The starting design is a nanobody (VHH) directed at a bacterial addiction module toxin of the HicA family.

Target sequence: MGRLRSLSGRQVIAILSRYGFQVVRQRGSHAVMQKQLANTTVTVPVPLHDELKIGTLQSIIRQSGVPKSEFEVK

Starting binder: QVQLQESGGGLVQPGGSLRLSCAASGFTGEIIVMSWVRQAPGEGREWVSTIEAEDDREYYADSVEGRFTIARDNVKNTLYLLMDSLKSDDTAVYYCARLDISSSGRIREYWGQGTQVTVSS

Folding the sequences together gives this model.
């Protein structure tokens, strides 16, 4: 079971961008990332903090569908 | 005004090589990542490679790993994609993408107009 990395919002955005997410808007201290699928749109808010809380990171993983391994300590 | 301009595409035989360039001008934001994304006719965009500005970590799609190399020249503000062992499946328009953040904390994404790569026997 891999441990989640200490990640900034910028690092999370970098990971999501490799999986087809784009920044569609920014609201206050977070970016709204969006990926277009065949019949739906996946939208994931990402806080722009220097270190995301573990619960926030777990929520991003769940919403984005990106493999958890991308967010884990190697 | 900001601009990303790709170049270096062309027609090449299978097994051949090309170097794509993406010249950046007019940007004042701090780079988060730069990427290459490709699109074959009638298909969606496929991520190819990314380089992170913070630590120069390189990432590659499985389909290109071992054959393509991403690099950037910070003095020339130019991103490169060195493409070796090209296959017909690599035929696509290749786009340069930049994700940056302004001094006010605003994140922006920019795309070039693309350069065509055609691999044909």
């Amino acid at each position: 079971m891999g441990r989640l990395r200490s990640l900034s919002g910028r690092q999370v955005i970098a990971i999501l961008s490799r999986y087809g997410f784009q920044v569609v808007r920014q609201r206050g201290s977070h970016a709204v990332m969006q990926k277009q699928l065949a019949n739906t749109t996946v939208t994931v808010p990402v806080p722009l903090h220097d270190e995301l809380k573990i619960g926030t990171l777990q929520s991003i993983i769940r919403q984005s569908g990106v493999p958890k391994s991308e967010f884990e300590v190697k | 005004q900001v601009q990303l301009q790709e170049s270096g595409g062309g027609l090449v035989q299978p097994g051949g090589s090309l170097r794509l360039s993406c010249a950046a001008s007019g940007f004042t934001g701090e780079i988060i990542v730069m990427s290459w994304v490709r699109q074959a006719p009638g298909e969606g965009r496929e991520w190819v490679s990314t380089i992170e500005a913070e630590d120069d970590r390189e990432y590659y799609a499985d389909s290109v790993e071992g054959r393509f190399t991403i690099a950037r020249d910070n003095v020339k503000n130019t991103l490169y994609l060195l493409m070796d062992s090209l296959k017909s499946d690599d035929t696509a328009v290749y786009y340069c993408a930049r994700l940056d953040i302004s001094s006010s904390g605003r994140i922006r994404e920019y795309w070039g107009q693309g350069t065509q790569v055609t691999v044909s026997s």

Every structure and effect on binding here is a computed estimate, presumably reasonable but not measured. Numbering runs sequentially along each chain, not by an antibody scheme, and residues belong to the binder unless marked as the target's.

CDR1 sits against a target helix: Glu30 forms a salt bridge with target Arg10, Ile32 leans on the same arginine, and Val33 meets target Ala14. Framework Trp47 and CDR2's Thr50 and Tyr59 gather around target Arg18, while Arg57 lies near the like charges of target Arg5 and Lys74. CDR3 reaches the strands, where Gly105 and Ile107 make backbone hydrogen bonds to target Gln26. Ile107 also touches target Val23 and Leu48, and Glu109 rests on target Gln22.

Each variant is built on and compared with the reference, the best design so far.

## Variant 1

If you try G105N+I107V in the binder, what outcome for binding do you anticipate?

Result: A predicted improvement. Both CDR3 positions keep their backbone hydrogen bonds to target Gln26. Asn105 adds contact with target Leu48, and Val107 and Ile32 now reach target Ile13. A closer fit to these nonpolar side chains may explain the gain, though neither substitution is tested alone. This becomes the reference.

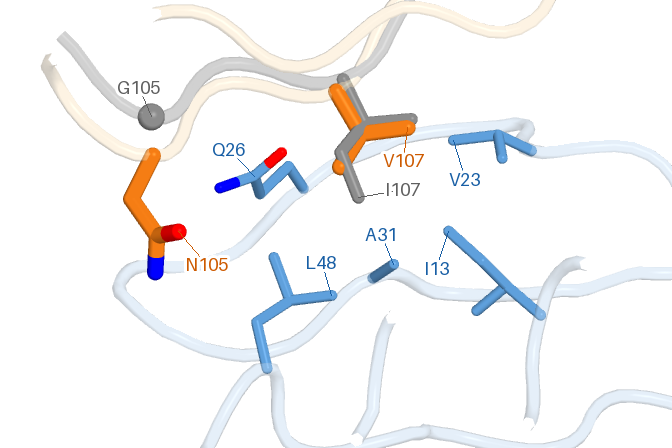
G105N+I107V with target Ile13, Val23, Gln26 and Leu48; old side chains are gray, new ones orange and target residues blue. Each close-up shows one of several predicted models, with close polar atoms joined by dashes; the discussion ignores those that don't recur across predictions.

## Variant 2

Is the R106T version a better binder than the reference?

Result: No, they are predicted to be on par. Arginine and threonine alike only graze target Gln26, so this CDR3 side chain probably contributes little. Glu54 loses a hydrogen bond to target Gln11 at no evident cost. The reference stays.

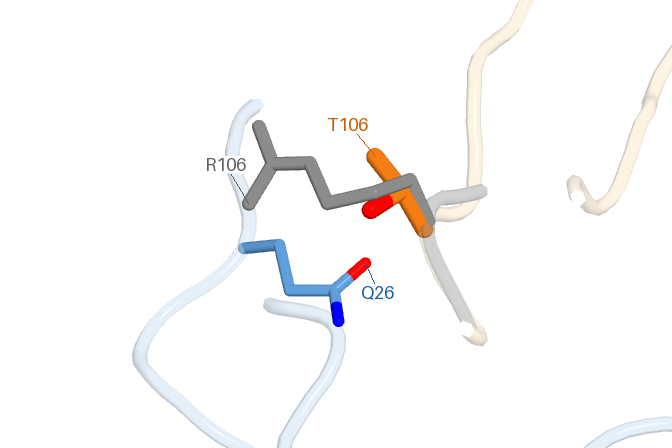
R106T beside target Gln26.

## Variant 3

Does E54D+R57G+R106I+E109Q make this a better binder?

Result: Yes, it is predicted to. In CDR2, position 54 trades a hydrogen bond with target Gln11 for a salt bridge with target Arg10, and Gly57 removes a positive charge near target Lys74. In CDR3, Ile106 remains peripheral, while Gln109 hydrogen-bonds to target Gln22 and the backbone of target Val23. Its amide can donate hydrogen bonds, which a charged glutamate cannot. Better polar pairing is a plausible cause, but the credit cannot be divided. All four substitutions carry forward.

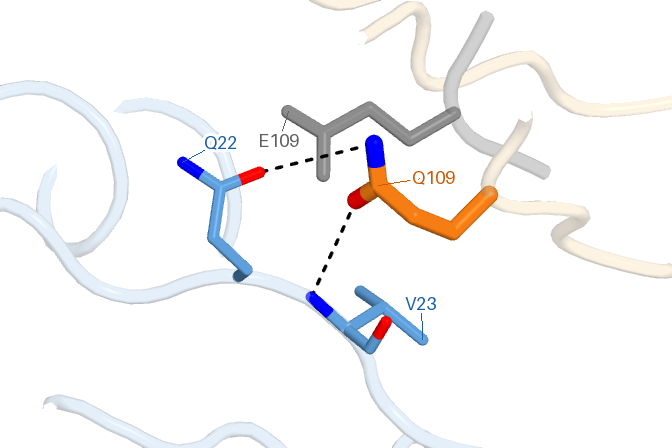
E109Q with target Gln22 and Val23.

## Variant 4

What would you expect V33A+E58A+I106T+Q109L to do to binding?

Result: A large predicted decline. The binder cannot be placed reliably, so its new contacts are unknown. Leucine cannot make Gln109's side-chain hydrogen bonds, and alanine shortens the Val33 side chain that meets target Ser17. These seem likelier causes than positions 58 and 106, which have little target contact. The reference is unchanged.

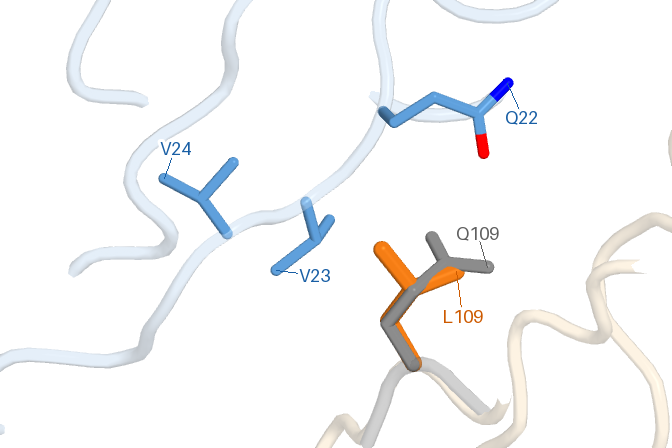
Q109L, laid onto the reference pose, with target Gln22, Val23 and Val24.

## Variant 5

Does the V33A version outperform the reference?

Result: No, it is predicted to be a poorer binder. Val33 in CDR1 rests against target Ser17, whereas alanine only brushes target Ala14. Some contacts form elsewhere, but Ile32 loses target Ala14, and Trp47 loses target Tyr19 and Gly20. Valine's bulk appears to help seat the binder on the helix, and it stays.

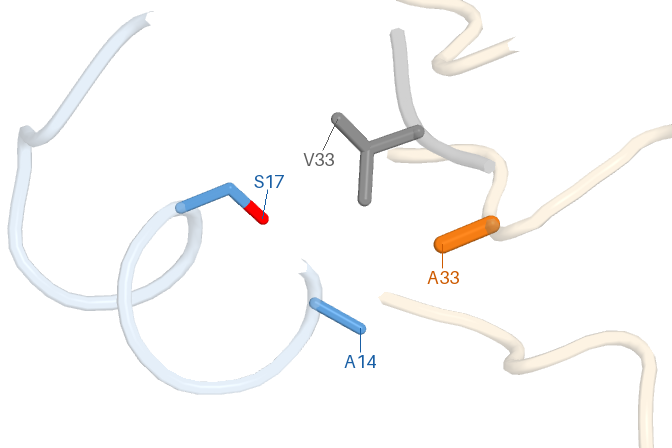
V33A with target Ala14 and Ser17.

## Variant 6

Does I31L+V33T+D54G+I106M improve the binder?

Result: No, it is predicted to be far worse. Target Arg10 loses both its backbone hydrogen bond with position 31 and its salt bridge with position 54. Thr33 hydrogen-bonds to target Ser17, and Met106 hardly meets target Gln26. The loosened hold on the arginine is a reasonable suspect, although four changes prevent a firm assignment. None is kept.

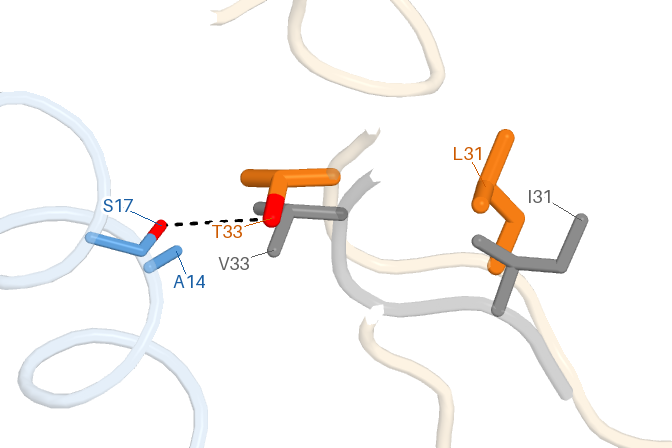
I31L+V33T with target Ala14 and Ser17.

## Variant 7

If you try I106Q+V107Y, how do you expect binding to respond?

Result: A predicted decline. Gln106 remains at the margin. Tyr107 keeps the backbone bond to target Gln26 and touches target Ile13 and Leu48, but Ile32 loses target Ile13 and Gln109 no longer presses on target Val23. The large ring may crowd a patch that suits valine. The reference stands.

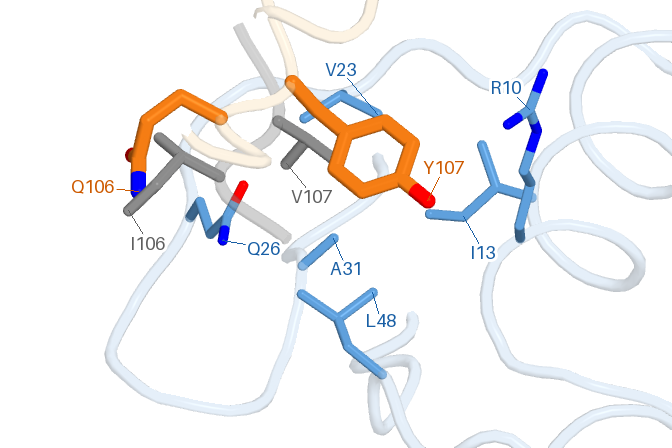
I106Q+V107Y with target Arg10, Ile13, Val23, Gln26 and Leu48.

## Variant 8

Is the I31Y version better than the reference?

Result: No, its predicted binding is poorer. Ile31 in CDR1 makes a backbone hydrogen bond to target Arg10, while tyrosine has no lasting target contact. Neighboring Ile32 also loses target Ile13. The side chain at 31 may therefore act indirectly, by shaping the loop. Ile31 is retained.

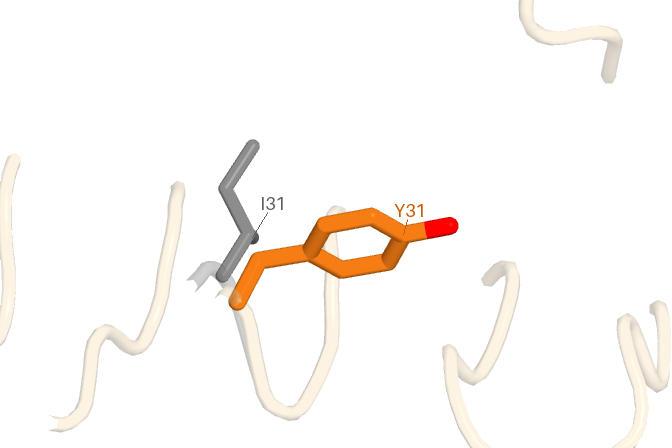
I31Y, with no target residue near enough to draw.

## Variant 9

Does D54V make a better binder?

Result: No, a worse one in the prediction. Valine has no charge to pair with target Arg10 and finds no other steady partner. Trp47 also slips from target Tyr19 and Gly20. This single substitution suggests that the CDR2 salt bridge is useful, and Asp54 stays.

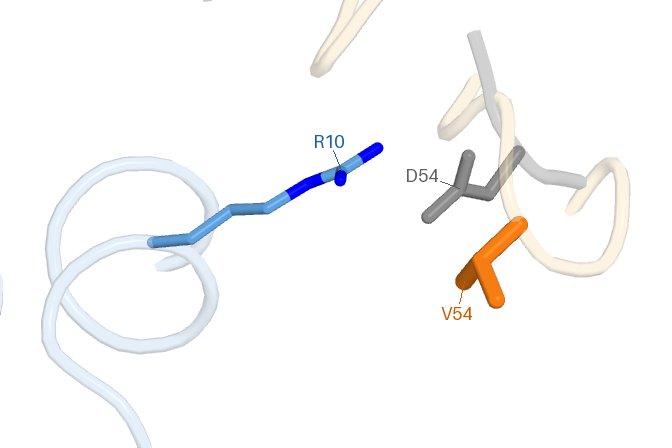
D54V beside target Arg10.

## Variant 10

What outcome for binding do you anticipate from L99A?

Result: A predicted improvement. Alanine gives up most of this CDR3 position's contact with target Val23, and Gln109 loses its bond to that residue's backbone. In exchange, Ser35 hydrogen-bonds to target Gln22, Val33 gains target Ala14, and Val107 gains target Ile13. Removing bulk seems to let the surrounding residues settle against the target. This becomes the reference.

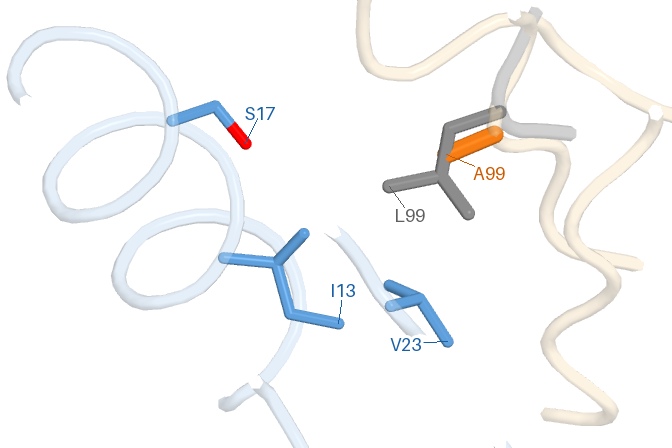
L99A with target Ile13, Ser17 and Val23.

## Variant 11

Is the E52D+A99L version a better binder than the reference?

Result: No, it is predicted to be poorer. In CDR2, the shorter Asp52 keeps the salt bridge with target Arg18 but no longer packs against it. Leu99 regains target Val23, while Ser35 loses its bond to target Gln22 and Val107 loses target Ile13 and Val23. Undoing L99A could account for the decline, leaving the effect of E52D uncertain. Neither is adopted.

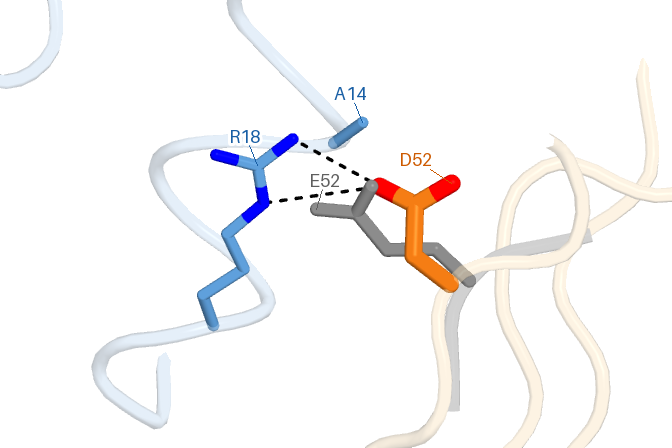
E52D with target Ala14 and Arg18.

## Variant 12

Does E52Q+I101Q+V107S+Q109L improve the binder?

Result: No, predicted binding is far worse, and no dependable arrangement emerges. The substitutions remove the charge facing target Arg18, put polar groups where Ile101 meets target Arg10 and Val107 meets the nonpolar patch, and delete the amide bonded to target Gln22. Any of these could contribute. The reference holds.

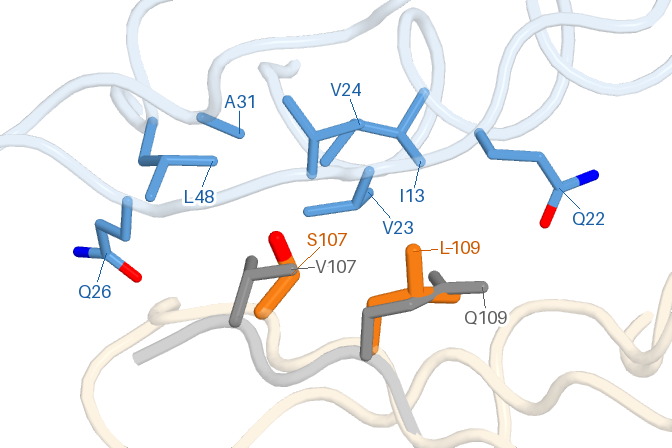
V107S+Q109L, laid onto the reference pose, with target Ile13, Gln22, Val23, Gln26 and Leu48.

## Variant 13

If you introduce I31V+S35A, what do you expect for binding?

Result: A large predicted decline. Val31 preserves the backbone bond to target Arg10, but Ala35, also in CDR1, lacks the hydroxyl that bonds to target Gln22. Ile101 loses target Arg10 as well. The missing hydroxyl may matter, though these modest contact changes do not fully explain so large a drop. Both substitutions are discarded.

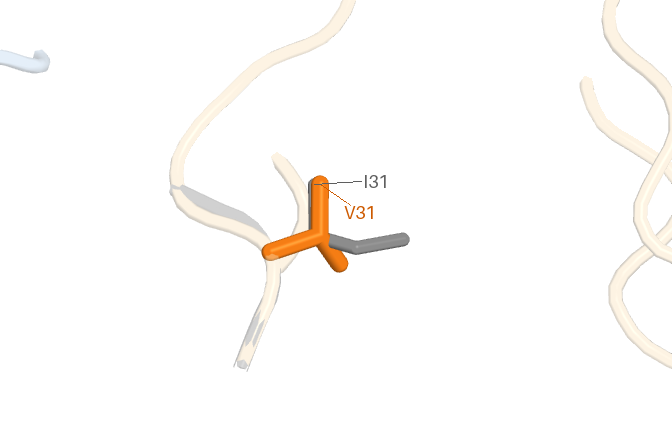
I31V, with no target residue close enough to show.

## Variant 14

Does the E52I+Q109T version beat the reference?

Result: No, the two are predicted to be on par. Ile52 gives up the salt bridge but lies against target Ala14 and Arg18, and Tyr59 loses its hydrogen bond to that arginine. Thr109 bonds to the backbone of target Val23 in place of target Gln22. New contacts may offset lost ones, or one substitution may mask the other. The reference stays.

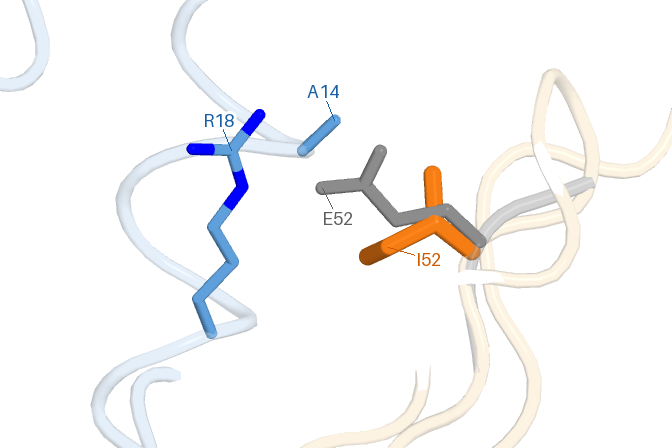
E52I with target Ala14 and Arg18.

## Variant 15

Does I32R+S35L+Y59Q+A97S make a better binder?

Result: No, a much worse one by prediction, with no trustworthy placement. Arg32 brings a positive charge to a site beside target Arg10, Ile13 and Ala14, where repulsion is plausible. Leu35 cannot reproduce serine's bond to target Gln22, and Gln59 removes the ring lying against target Arg18. Ala97 has little contact to lose. No single cause is isolated, and nothing carries forward.

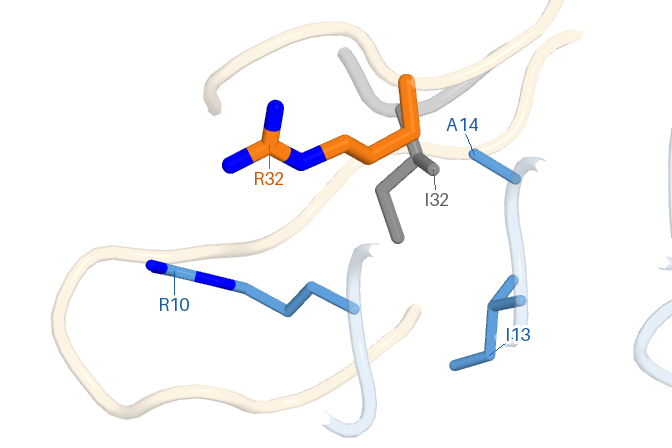
I32R with target Arg10, Ile13 and Ala14.

## Variant 16

What effect on binding would you anticipate from D100E?

Result: Essentially no predicted change. Neither acid at this CDR3 position maintains contact with the target, and the charge is conserved, so the extra length probably matters little. The reference keeps Asp100.

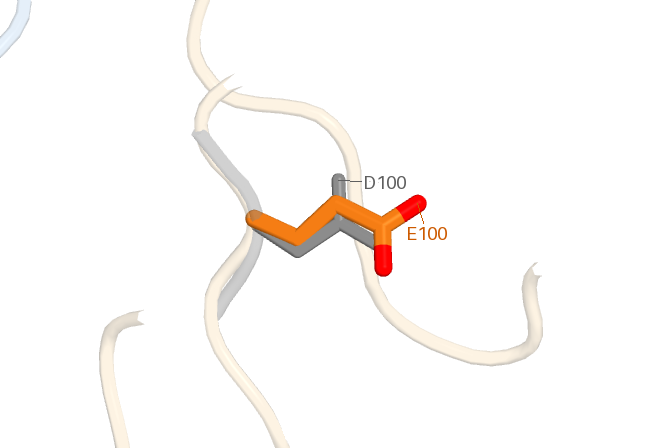
D100E, with no target residue in drawing range.

## Variant 17

Is the I31L+I32E version a better binder than the reference?

Result: No, it is predicted to be far poorer, and its position on the target is uncertain. Glutamate might seem a natural partner for target Arg10, but Ile32 also covers target Ile13 and Ala14, where burying a charge is likely costly. Leu31 may disturb CDR1 too. Neither substitution is kept.

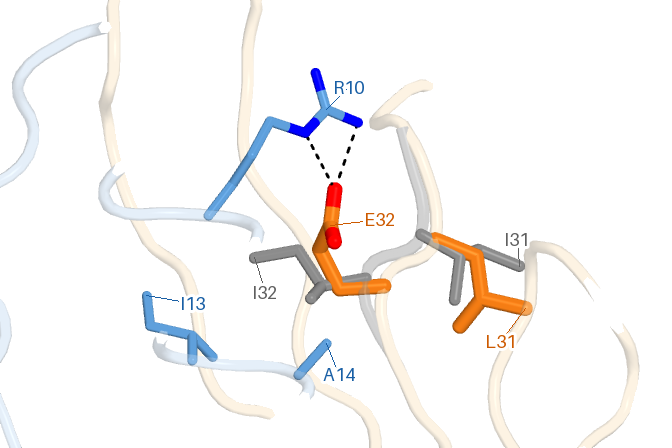
I31L+I32E with target Arg10, Ile13 and Ala14.

## Variant 18

Does I32D+V33N+T50H+E52N improve the binder?

Result: No, predicted binding is far worse, without a reliable model of the complex. Polar groups replace the two nonpolar side chains covering target Ala14. Bulkier histidine replaces Thr50, which bonds to the backbone of target Ser17, and Asn52 has no charge for target Arg18. Together they probably spoil the fit along the helix. The reference remains.

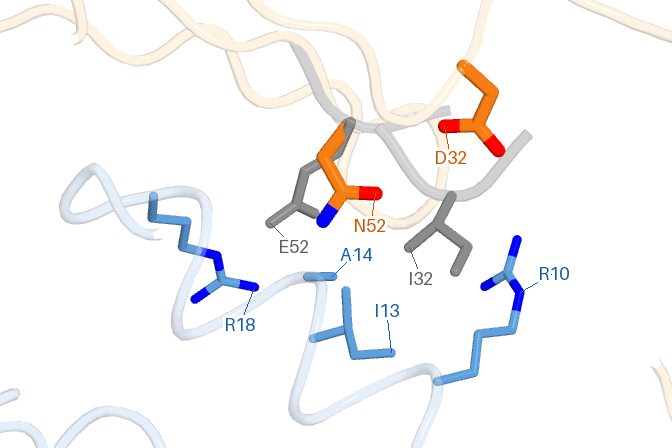
I32D+E52N, laid onto the reference pose, with target Arg10, Ile13, Ala14 and Arg18.

## What this target wants

The best design is variant 10, carrying E54D+R57G+L99A+G105N+R106I+I107V+E109Q. It is predicted to bind far better than the start, with a confidently modelled interface.

Final binder: QVQLQESGGGLVQPGGSLRLSCAASGFTGEIIVMSWVRQAPGEGREWVSTIEADDDGEYYADSVEGRFTIARDNVKNTLYLLMDSLKSDDTAVYYCARADISSSNIVRQYWGQGTQVTVSS

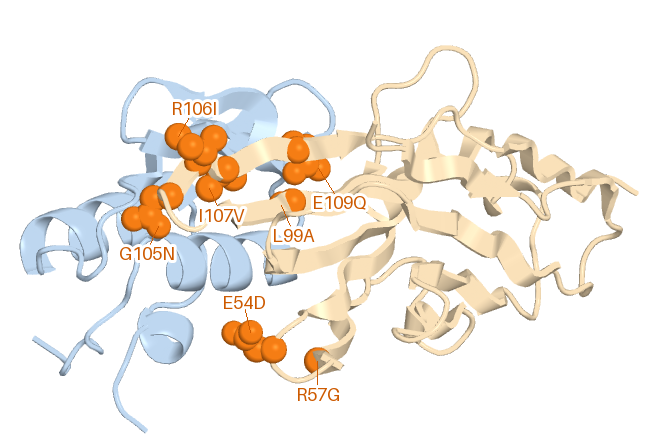
The whole final complex, with the target pale blue, the binder pale orange and side chains that differ from the start as orange spheres.

Along the helix, the predictions favor branched nonpolar side chains, Ile32 and Val33, over target Ile13, Ala14 and Ser17, with acids for the arginines at either end. Glu30 and Asp54 pair with target Arg10, supported by Ile101 and the backbone of Ile31. Glu52, Tyr59 and Trp47 surround target Arg18, although isoleucine at 52 is tolerated alongside Thr109.

Toward the strands, the predictions favor compact Val107 on target Ile13, Val23 and Leu48, with Asn105 nearby and a small alanine at 99. Ser35 and Gln109 supply hydrogen bonds to target Gln22. Positions 100 and 106 appear more forgiving, within the few changes tried.

The clearest things to avoid, each predicted to weaken binding on its own, are alanine at 33, tyrosine at 31, valine in place of the acid at 54, and leucine at 99. The combined variants also argue, less directly, against charge at 32, tyrosine or serine at 107, and side chains unable to hydrogen-bond at 35 or 109.